Scientist: How does a small helical protein grip a surface of strands and loops where greasy side chains lie among charges and exposed backbone? That is the problem posed by our target, a Fibrobacter succinogenes major paralogous domain-containing protein from Roseivirga.

The target sequence: MKIRQILFALAFITPLMTLPIKGFFNSPEEFVMLSPEVNNNWTAGDDWVDWRNGMTYSTQEFEGVVWMTANFMGNSKQMSYKEAEIAAPEGWRIPTIEEWNKLLEKTGFSSDPNRVIPDDYYLFKFESEGYHDPLMGKIGVNQVGFFWTKSSDNEIGNYISIPNRELSYKHGKISSIAKMAVRYVKD

The starting minibinder: MYEELRLFFSEEEIEEMKKIKGFEEFAKKFALRIKNPNDFDIEKVKPDIKQKLKKIIKELKEKDKQ

Predicted starting complex, target first:
């Protein structure tokens, strides 16, 4: 009785601070997971941990390339092209348009209306987050997912767009200062 | 410079907008967002962009009256 009540009382007396509850979840092993060693013995298909912020990503190998199966979650979910290049964890990179094409074809995106949707489609969550423009604000939220693809021009970024609830996609180019999602890949 | 705005507005609308103080600077900033209109596939988000542009232009016009 007293220990559970004490933990409850401590949570609201100290303004905060040092979290006694956090102490229960922050074993020495958890603190070590905030370093590159957290990925020791990692192999494709395992969850991968971004030691810089503790974010964890499920991964899936397609066609010799390992994909994060969800959008990158760094300091910002949507980044300019340059920000996305810099934010890539060590050993990860922005996918090429060809890599995106292969992934989308494998996960059931096609012009064939009679195709069978592969089970792999549900492993990837192609979220329709739109993009952000510093002048116009958020564009296309809940309407279209936008994802950076490898680009070589400092002013123009290449992207894939995936309309919500459609098994279709398009390629496009936009100012590289637009902010959108990225999914990294690893060789 | 105004070619990118023609995706959303008629030439006649743009000629009227040119009378607004600050419209030229806004148009330059917008053109930097869409470097090549033929490569930008905006069909699904075009109404959303147009609405945002209308709001900005209205705000510019209201400032011009002050």
């Amino acid at each position: 009785m007293k220990i559970r009540q004490i933990l409850f009382a401590l949570a609201f007396i100290t303004p905060l601070m040092t979290l006694p509850i956090k102490g229960f979840f922050n074993s020495p092993e958890e603190f070590v997971m905030l370093s590159p060693e957290v990925n020791n013995n990692w192999t494709a298909g395992d969850d991968w941990v971004d030691w810089r912020n503790g974010m964890t990503y499920s991964t899936q190998e397609f066609e010799g390339v390992v994909w994060m199966t969800a959008n990158f979650m760094g300091n910002s979910k949507q980044m300019s092209y340059k920000e996305a290049e810099i934010a890539a964890p060590e050993g990860w990179r922005i996918p090429t348009i060809e890599e995106w094409n292969k992934l989308l074809e494998k996960t059931g995106f096609s012009s064939d209306p009679n195709r069978v949707i592969p089970d792999d489609y549900y492993l990837f969550k192609f979220e329709s987050e739109g993009y952000h423009d510093p002048l116009m604000g958020k564009i296309g939220v809940n309407q279209v997912g936008f994802f950076w693809t490898k680009s070589s021009d400092n002013e123009i970024g290449n992207y894939i767009s995936i309309p919500n609830r459609e098994l279709s996609y398009k390629h496009g180019k936009i100012s590289s200062i637009a902010k959108m999602a990225v999914r990294y890949v690893k060789d | 410079m105004y070619e990118e705005l023609r995706l959303f507005f008629s030439e006649e609308e743009i000629e009227e907008m040119k009378k607004i103080k600050g419209f030229e600077e806004f148009a330059k900033k917008f053109a930097l967002r869409i470097k090549n209109p033929n490569d930008f596939d905006i069909e699904k988000v075009k109404p959303d962009i147009k609405q945002k542009l209308k709001k900005i232009i209205k705000e510019l016009k209201e400032k011009d009256k002050q």

Colleague: It has to combine nonpolar packing with well-placed hydrogen bonds. Nothing here is measured; every structure and effect on binding is a model's prediction. The binder has 66 residues, so any higher residue number belongs to the target.

Scientist: What would you expect Phe26Met, Leu32Tyr, Asp39Asn and Asp48Ile together to do to binding?

Colleague: Probably weaken it greatly. In the parent sequence, the best design so far, Phe26 in helix 3 rests against target Leu135, and Asp48 in helix 4 hydrogen-bonds to the Gly140 backbone. Leu32 and Asp39 only graze the target. The variant cannot be placed reliably, and no single mutation can be blamed.

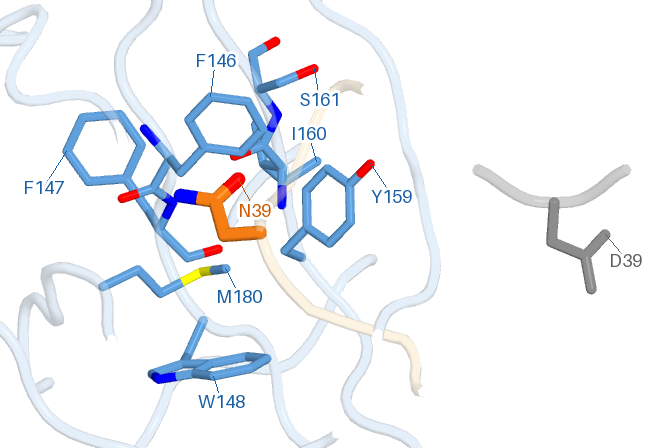
Asp39Asn is overlaid on the parent pose near target Phe146, Tyr159 and Ser161, with the old side chain gray, the new one orange and target residues blue. Throughout, dashed lines are the polar contacts of just the one model drawn; the discussion ignores those that don't recur across predictions.

Scientist: After Arg33Lys, does the binder attach better?

Colleague: No, it is predicted to attach far less well. Arg33, in helix 3, forms a salt bridge with target Asp133, touches Leu135 and Ile177, and shares a backbone hydrogen bond with Ser175. Lysine yields no trustworthy complex, suggesting that positive charge alone is insufficient.

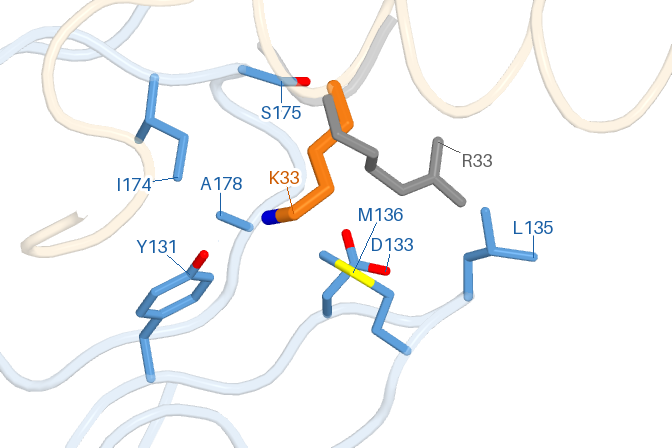
Arg33Lys is overlaid on the parent pose beside target Asp133, Leu135 and Ser175.

Scientist: Your verdict on Arg33Ser: tighter, looser or the same?

Colleague: Tighter, as modelled, and it enters the parent sequence. Serine trades arginine's contacts for a hydrogen bond to target Asp133. A short polar group may fit here more easily than either long cation.

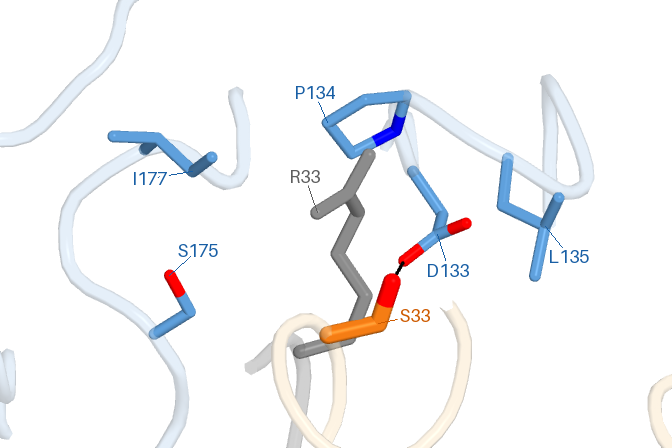
Arg33Ser is shown with target Asp133, Leu135, Ser175 and Ile177.

Scientist: How does Asp41Glu alter recognition of the target?

Colleague: Predicted recognition improves, so it is carried forward. Asp41, in helix 4, lies along target Lys170 to Gly172 and bonds to the His171 backbone. Glutamate keeps the Lys170 contact and makes a backbone-mediated hydrogen bond with Tyr159. The extra methylene may let the residue settle more comfortably.

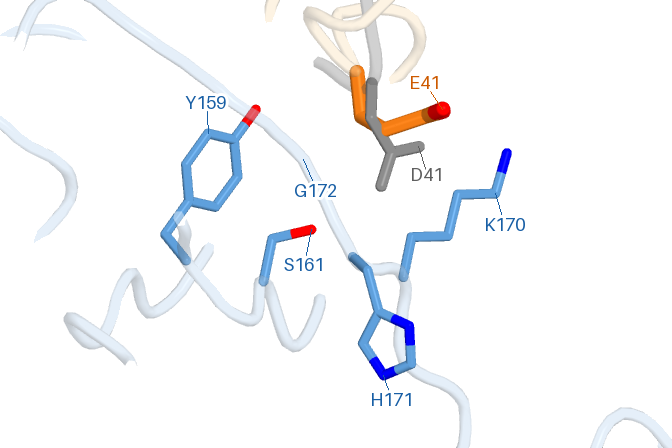
Asp41Glu is shown with target Tyr159, Lys170 and His171.

Scientist: Give me a call on Phe40Leu: keep, cut or indifferent?

Colleague: Cut; computed binding worsens. This helix 4 ring lies against target Tyr131 and Ile174, whereas leucine finds no lasting contact, probably for lack of reach. A new contact between binder Ile56 and target Met136 does not compensate.

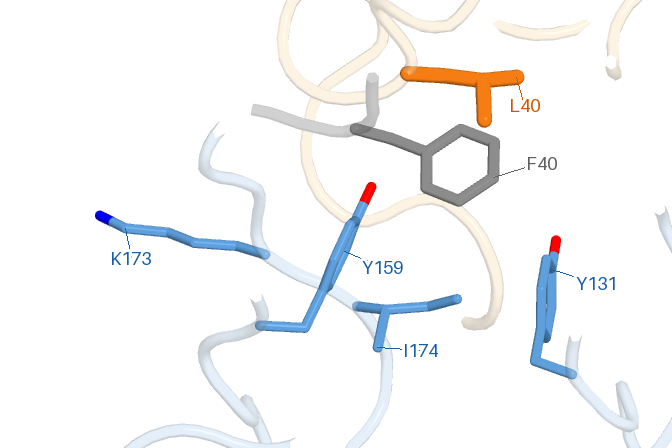
Phe40Leu is shown with target Tyr131 and Ile174.

Scientist: Is binding enhanced by Leu53Val?

Colleague: No, it is essentially unaltered in the prediction, and the parent sequence stands. The shorter side chain in helix 4 only brushes target Met136, which leucine packs against. Elsewhere, binder Glu41 gains a hydrogen bond to Ser161 while Lys35 loses its salt bridge with Glu155, changes that may offset each other.

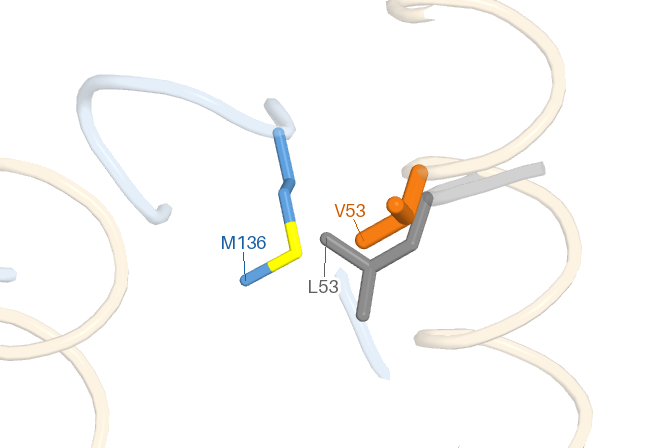
Leu53Val is shown with target Met136.

Scientist: What should Asn38Pro do to binding strength?

Colleague: It is expected to weaken it sharply. Neither residue at this loop position steadily touches the target, and the loss of binder Lys35's contact with Ser175 hardly explains so much. Proline may restrict the loop unfavorably.

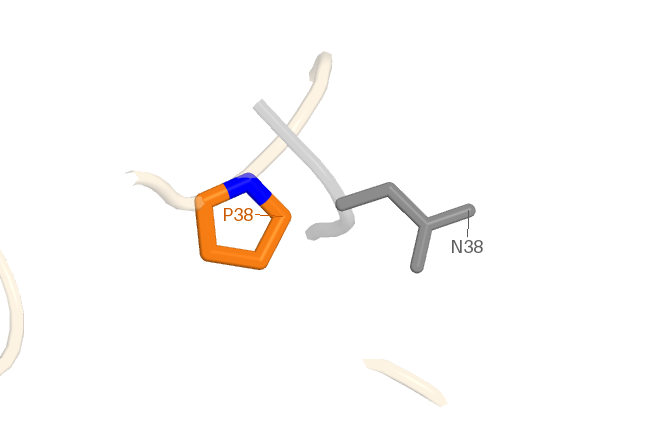
Asn38Pro is shown with the old binder overlaid on the new pose and no target residue close enough to draw.

Scientist: Does the binder attach better with Phe26Leu?

Colleague: No, modelled attachment is about as before, so Phe26 stays. Both side chains meet target Leu135, suggesting that this contact needs hydrophobic bulk more than an aromatic ring.

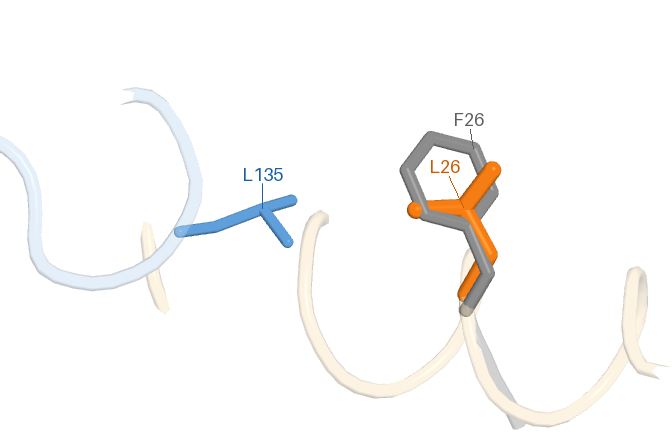
Phe26Leu is shown with target Leu135.

Scientist: Take Asn36Tyr, Pro37Met, Glu41Gln and Lys44Ile together: tighter, looser or the same?

Colleague: Much tighter by prediction, and all four join the parent sequence. Two loop positions that lacked steady contacts now engage. Tyr36 hydrogen-bonds to target Glu155 and spreads over Ile156 and Lys173 to Ser175, while Met37 reaches Ile174. Gln41 bonds to Tyr159, Ser161 and the His171 backbone, plausibly because an amide both donates and accepts hydrogen bonds.

In helix 4, Ile44 retains the Val144 contact but gives up Pro163 and lysine's salt bridge with Glu166. Binder Lys35 also loses its bridge to Glu155. The new packing and hydrogen bonds seem to outweigh those ion pairs, though no mutation can take the credit alone.

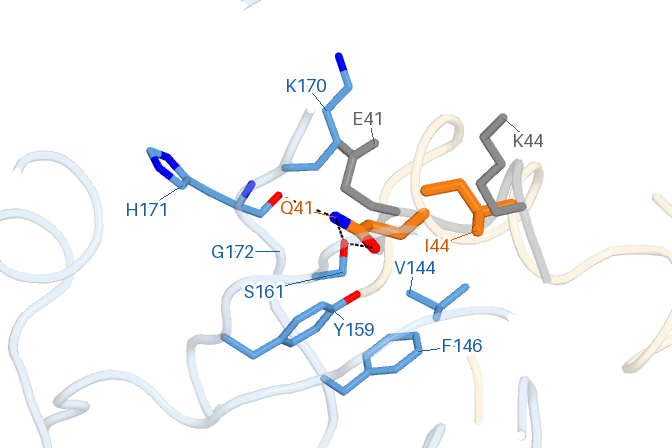
Glu41Gln and Lys44Ile are shown with target Val144, Tyr159, Ser161 and His171.

Scientist: What happens to recognition with Asp48Leu?

Colleague: It worsens in the model. Leucine touches target Ile139, Gly140 and Gln143, but its side chain cannot replace the hydrogen bond to the Gly140 backbone. Binder Val45 and Ile56 also lose some packing, while Gln41 and Ile44 gain contacts. The polar link appears more useful than added grease.

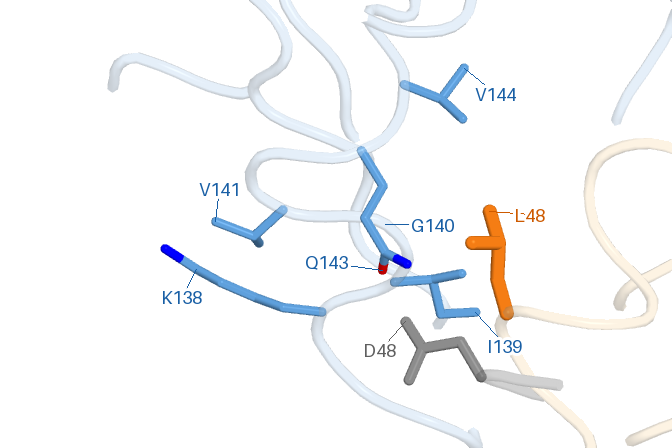
Asp48Leu is shown with target Ile139, Gly140 and Gln143.

Scientist: Keep, cut or indifferent for Met37Phe, Gln41Glu, Ile44Ala and Asp48Glu combined?

Colleague: Cut; predicted binding declines. Phe37 adds a contact with target Tyr131, Glu41 still bonds to Tyr159 and Ser161, and Glu48 keeps the Gly140 bond. However, the His171 backbone bond disappears, Ala44 scarcely reaches Val144, and binder Tyr36 lets go of Glu155, Ile174 and Ser175. Any of these losses could contribute.

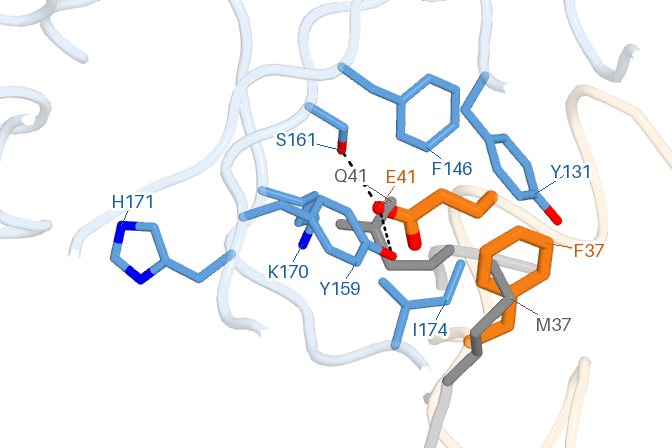
Gln41Glu and Met37Phe are shown with target Tyr131, Tyr159, Ser161 and Ile174.

Scientist: Does the Gln41Leu variant enhance binding?

Colleague: No, computed binding is greatly diminished. Leucine sits against target Val144, Phe146, Tyr159 and Ser161 but forfeits glutamine's hydrogen bonds, and Tyr36 again loses contacts. Covering hydroxyl groups without offering them a partner is probably costly.

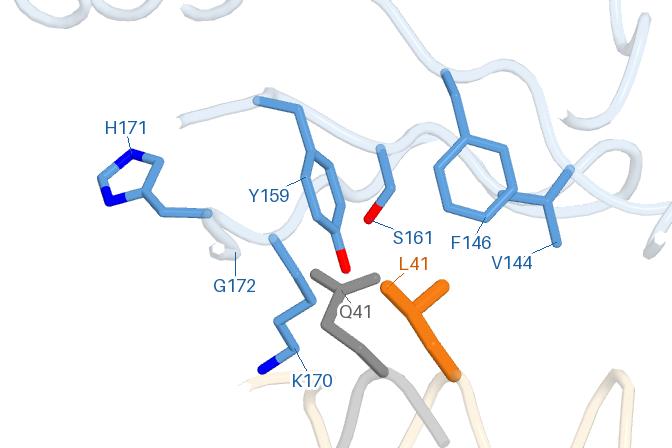
Gln41Leu is shown with target Val144, Phe146, Tyr159 and Ser161.

Scientist: What effect on binding do you expect from Phe30Ile?

Colleague: I expect a large weakening. Both residues contact target Leu135 and Met136 from helix 3, so the local contacts do not explain it. Binder Tyr36 loses its Glu155 bond and some packing, hinting that the branched side chain changes how the binder sits.

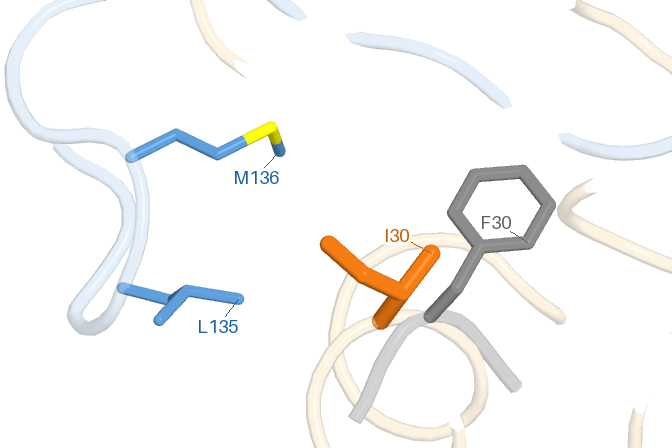
Phe30Ile is shown with target Leu135 and Met136.

Scientist: Is attachment better after Lys52Gly?

Colleague: No, it is predicted to be far poorer. Lys52 lies across target Met136 and Ile139 and hydrogen-bonds to the Lys138 backbone. Glycine merely skims Met136 and may also destabilize helix 4. Farther away, binder Lys29 and Tyr36 lose contacts, though other residues gain some.

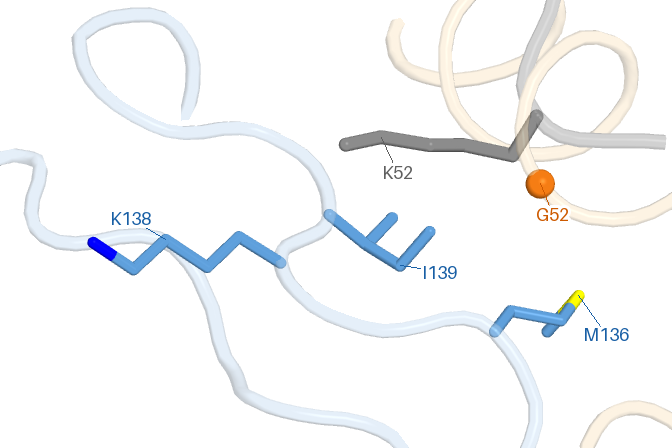
Lys52Gly is shown with target Met136, Lys138 and Ile139.

Scientist: What is the verdict on Met37Thr, Ile44Leu, Lys52Tyr and Leu53Asn together?

Colleague: Much looser, the model predicts, with no dependable bound arrangement. The original residues cover target Ile174, Val144, Ile139 and Met136. Making positions 37 and 53 polar could hurt, as could removing Lys52, but these effects cannot be separated.

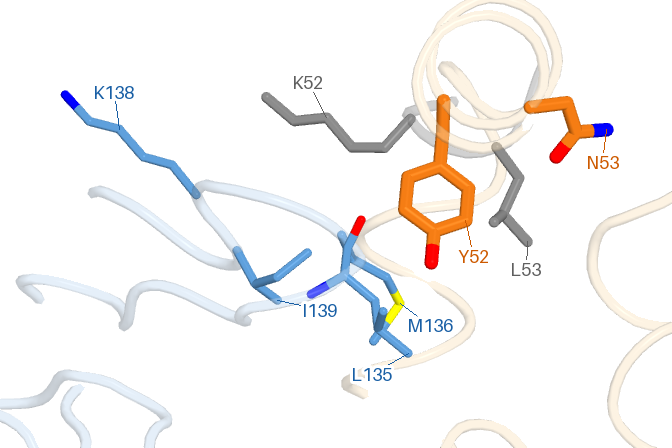
Lys52Tyr and Leu53Asn are shown with target Met136, Lys138 and Ile139.

Scientist: How does Asn38Leu change recognition?

Colleague: Predicted recognition worsens greatly. Asn38 only grazes target His171 and Gly172, and leucine makes no stable contact. Yet binder Gln41 loses its bonds to Tyr159 and the His171 backbone. Since proline also fares badly, asparagine may help shape the loop leading into helix 4.

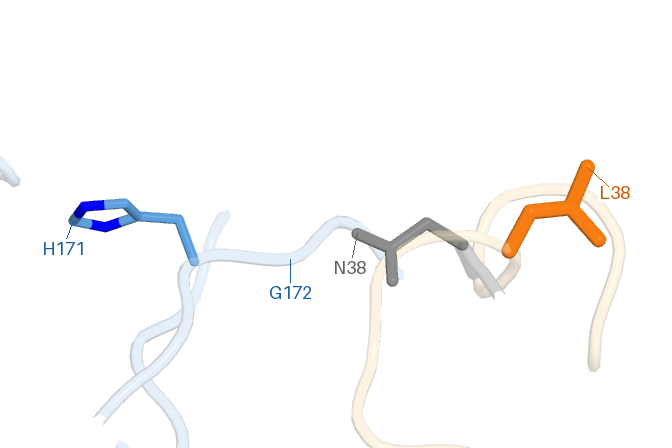
Asn38Leu is shown with target His171 and Gly172.

Scientist: Which design comes out best overall?

Colleague: The one carrying Arg33Ser, Asn36Tyr, Pro37Met, Asp41Gln and Lys44Ile relative to the start. Its predicted binding is far better, and its interface is modelled with confidence.

Its sequence: MYEELRLFFSEEEIEEMKKIKGFEEFAKKFALSIKYMNDFQIEIVKPDIKQKLKKIIKELKEKDKQ

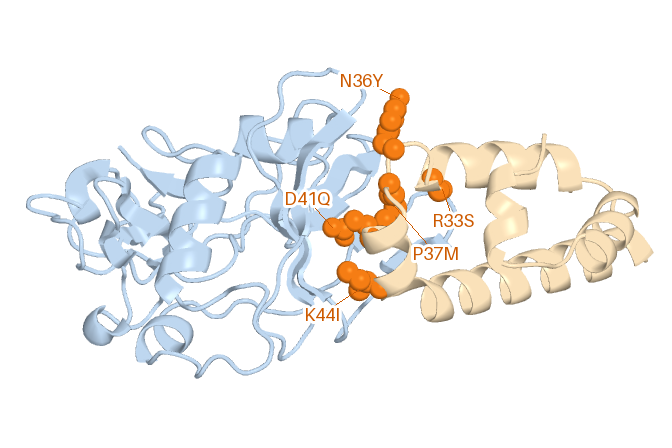
The whole final complex shows the target in pale blue and the binder in pale orange, with side chains that differ from the start as orange spheres.

Scientist: So what does this target want from a binder?

Colleague: The predictions favor hydrophobic cover over target Leu135, Met136 and Ile139, supplied by binder Phe26, Phe30, Val45, Ile49, Leu53 and Ile56. Positions 26 and 53 tolerate somewhat smaller nonpolar residues, whereas 30 and 40 prefer their rings. Tyr36 and Met37 near target Ile174, and Ile44 on Val144, are favored as part of a group with Gln41.

Around that packing, they favor hydrogen-bonding partners: a small serine at 33 for target Asp133, glutamine at 41 for Tyr159 and Ser161, and Asp48 and Lys52 for exposed backbone. They argue against lysine at 33, leucine at 41 or 48, glycine at 52, and proline or leucine in place of Asn38, even though that residue hardly meets the target.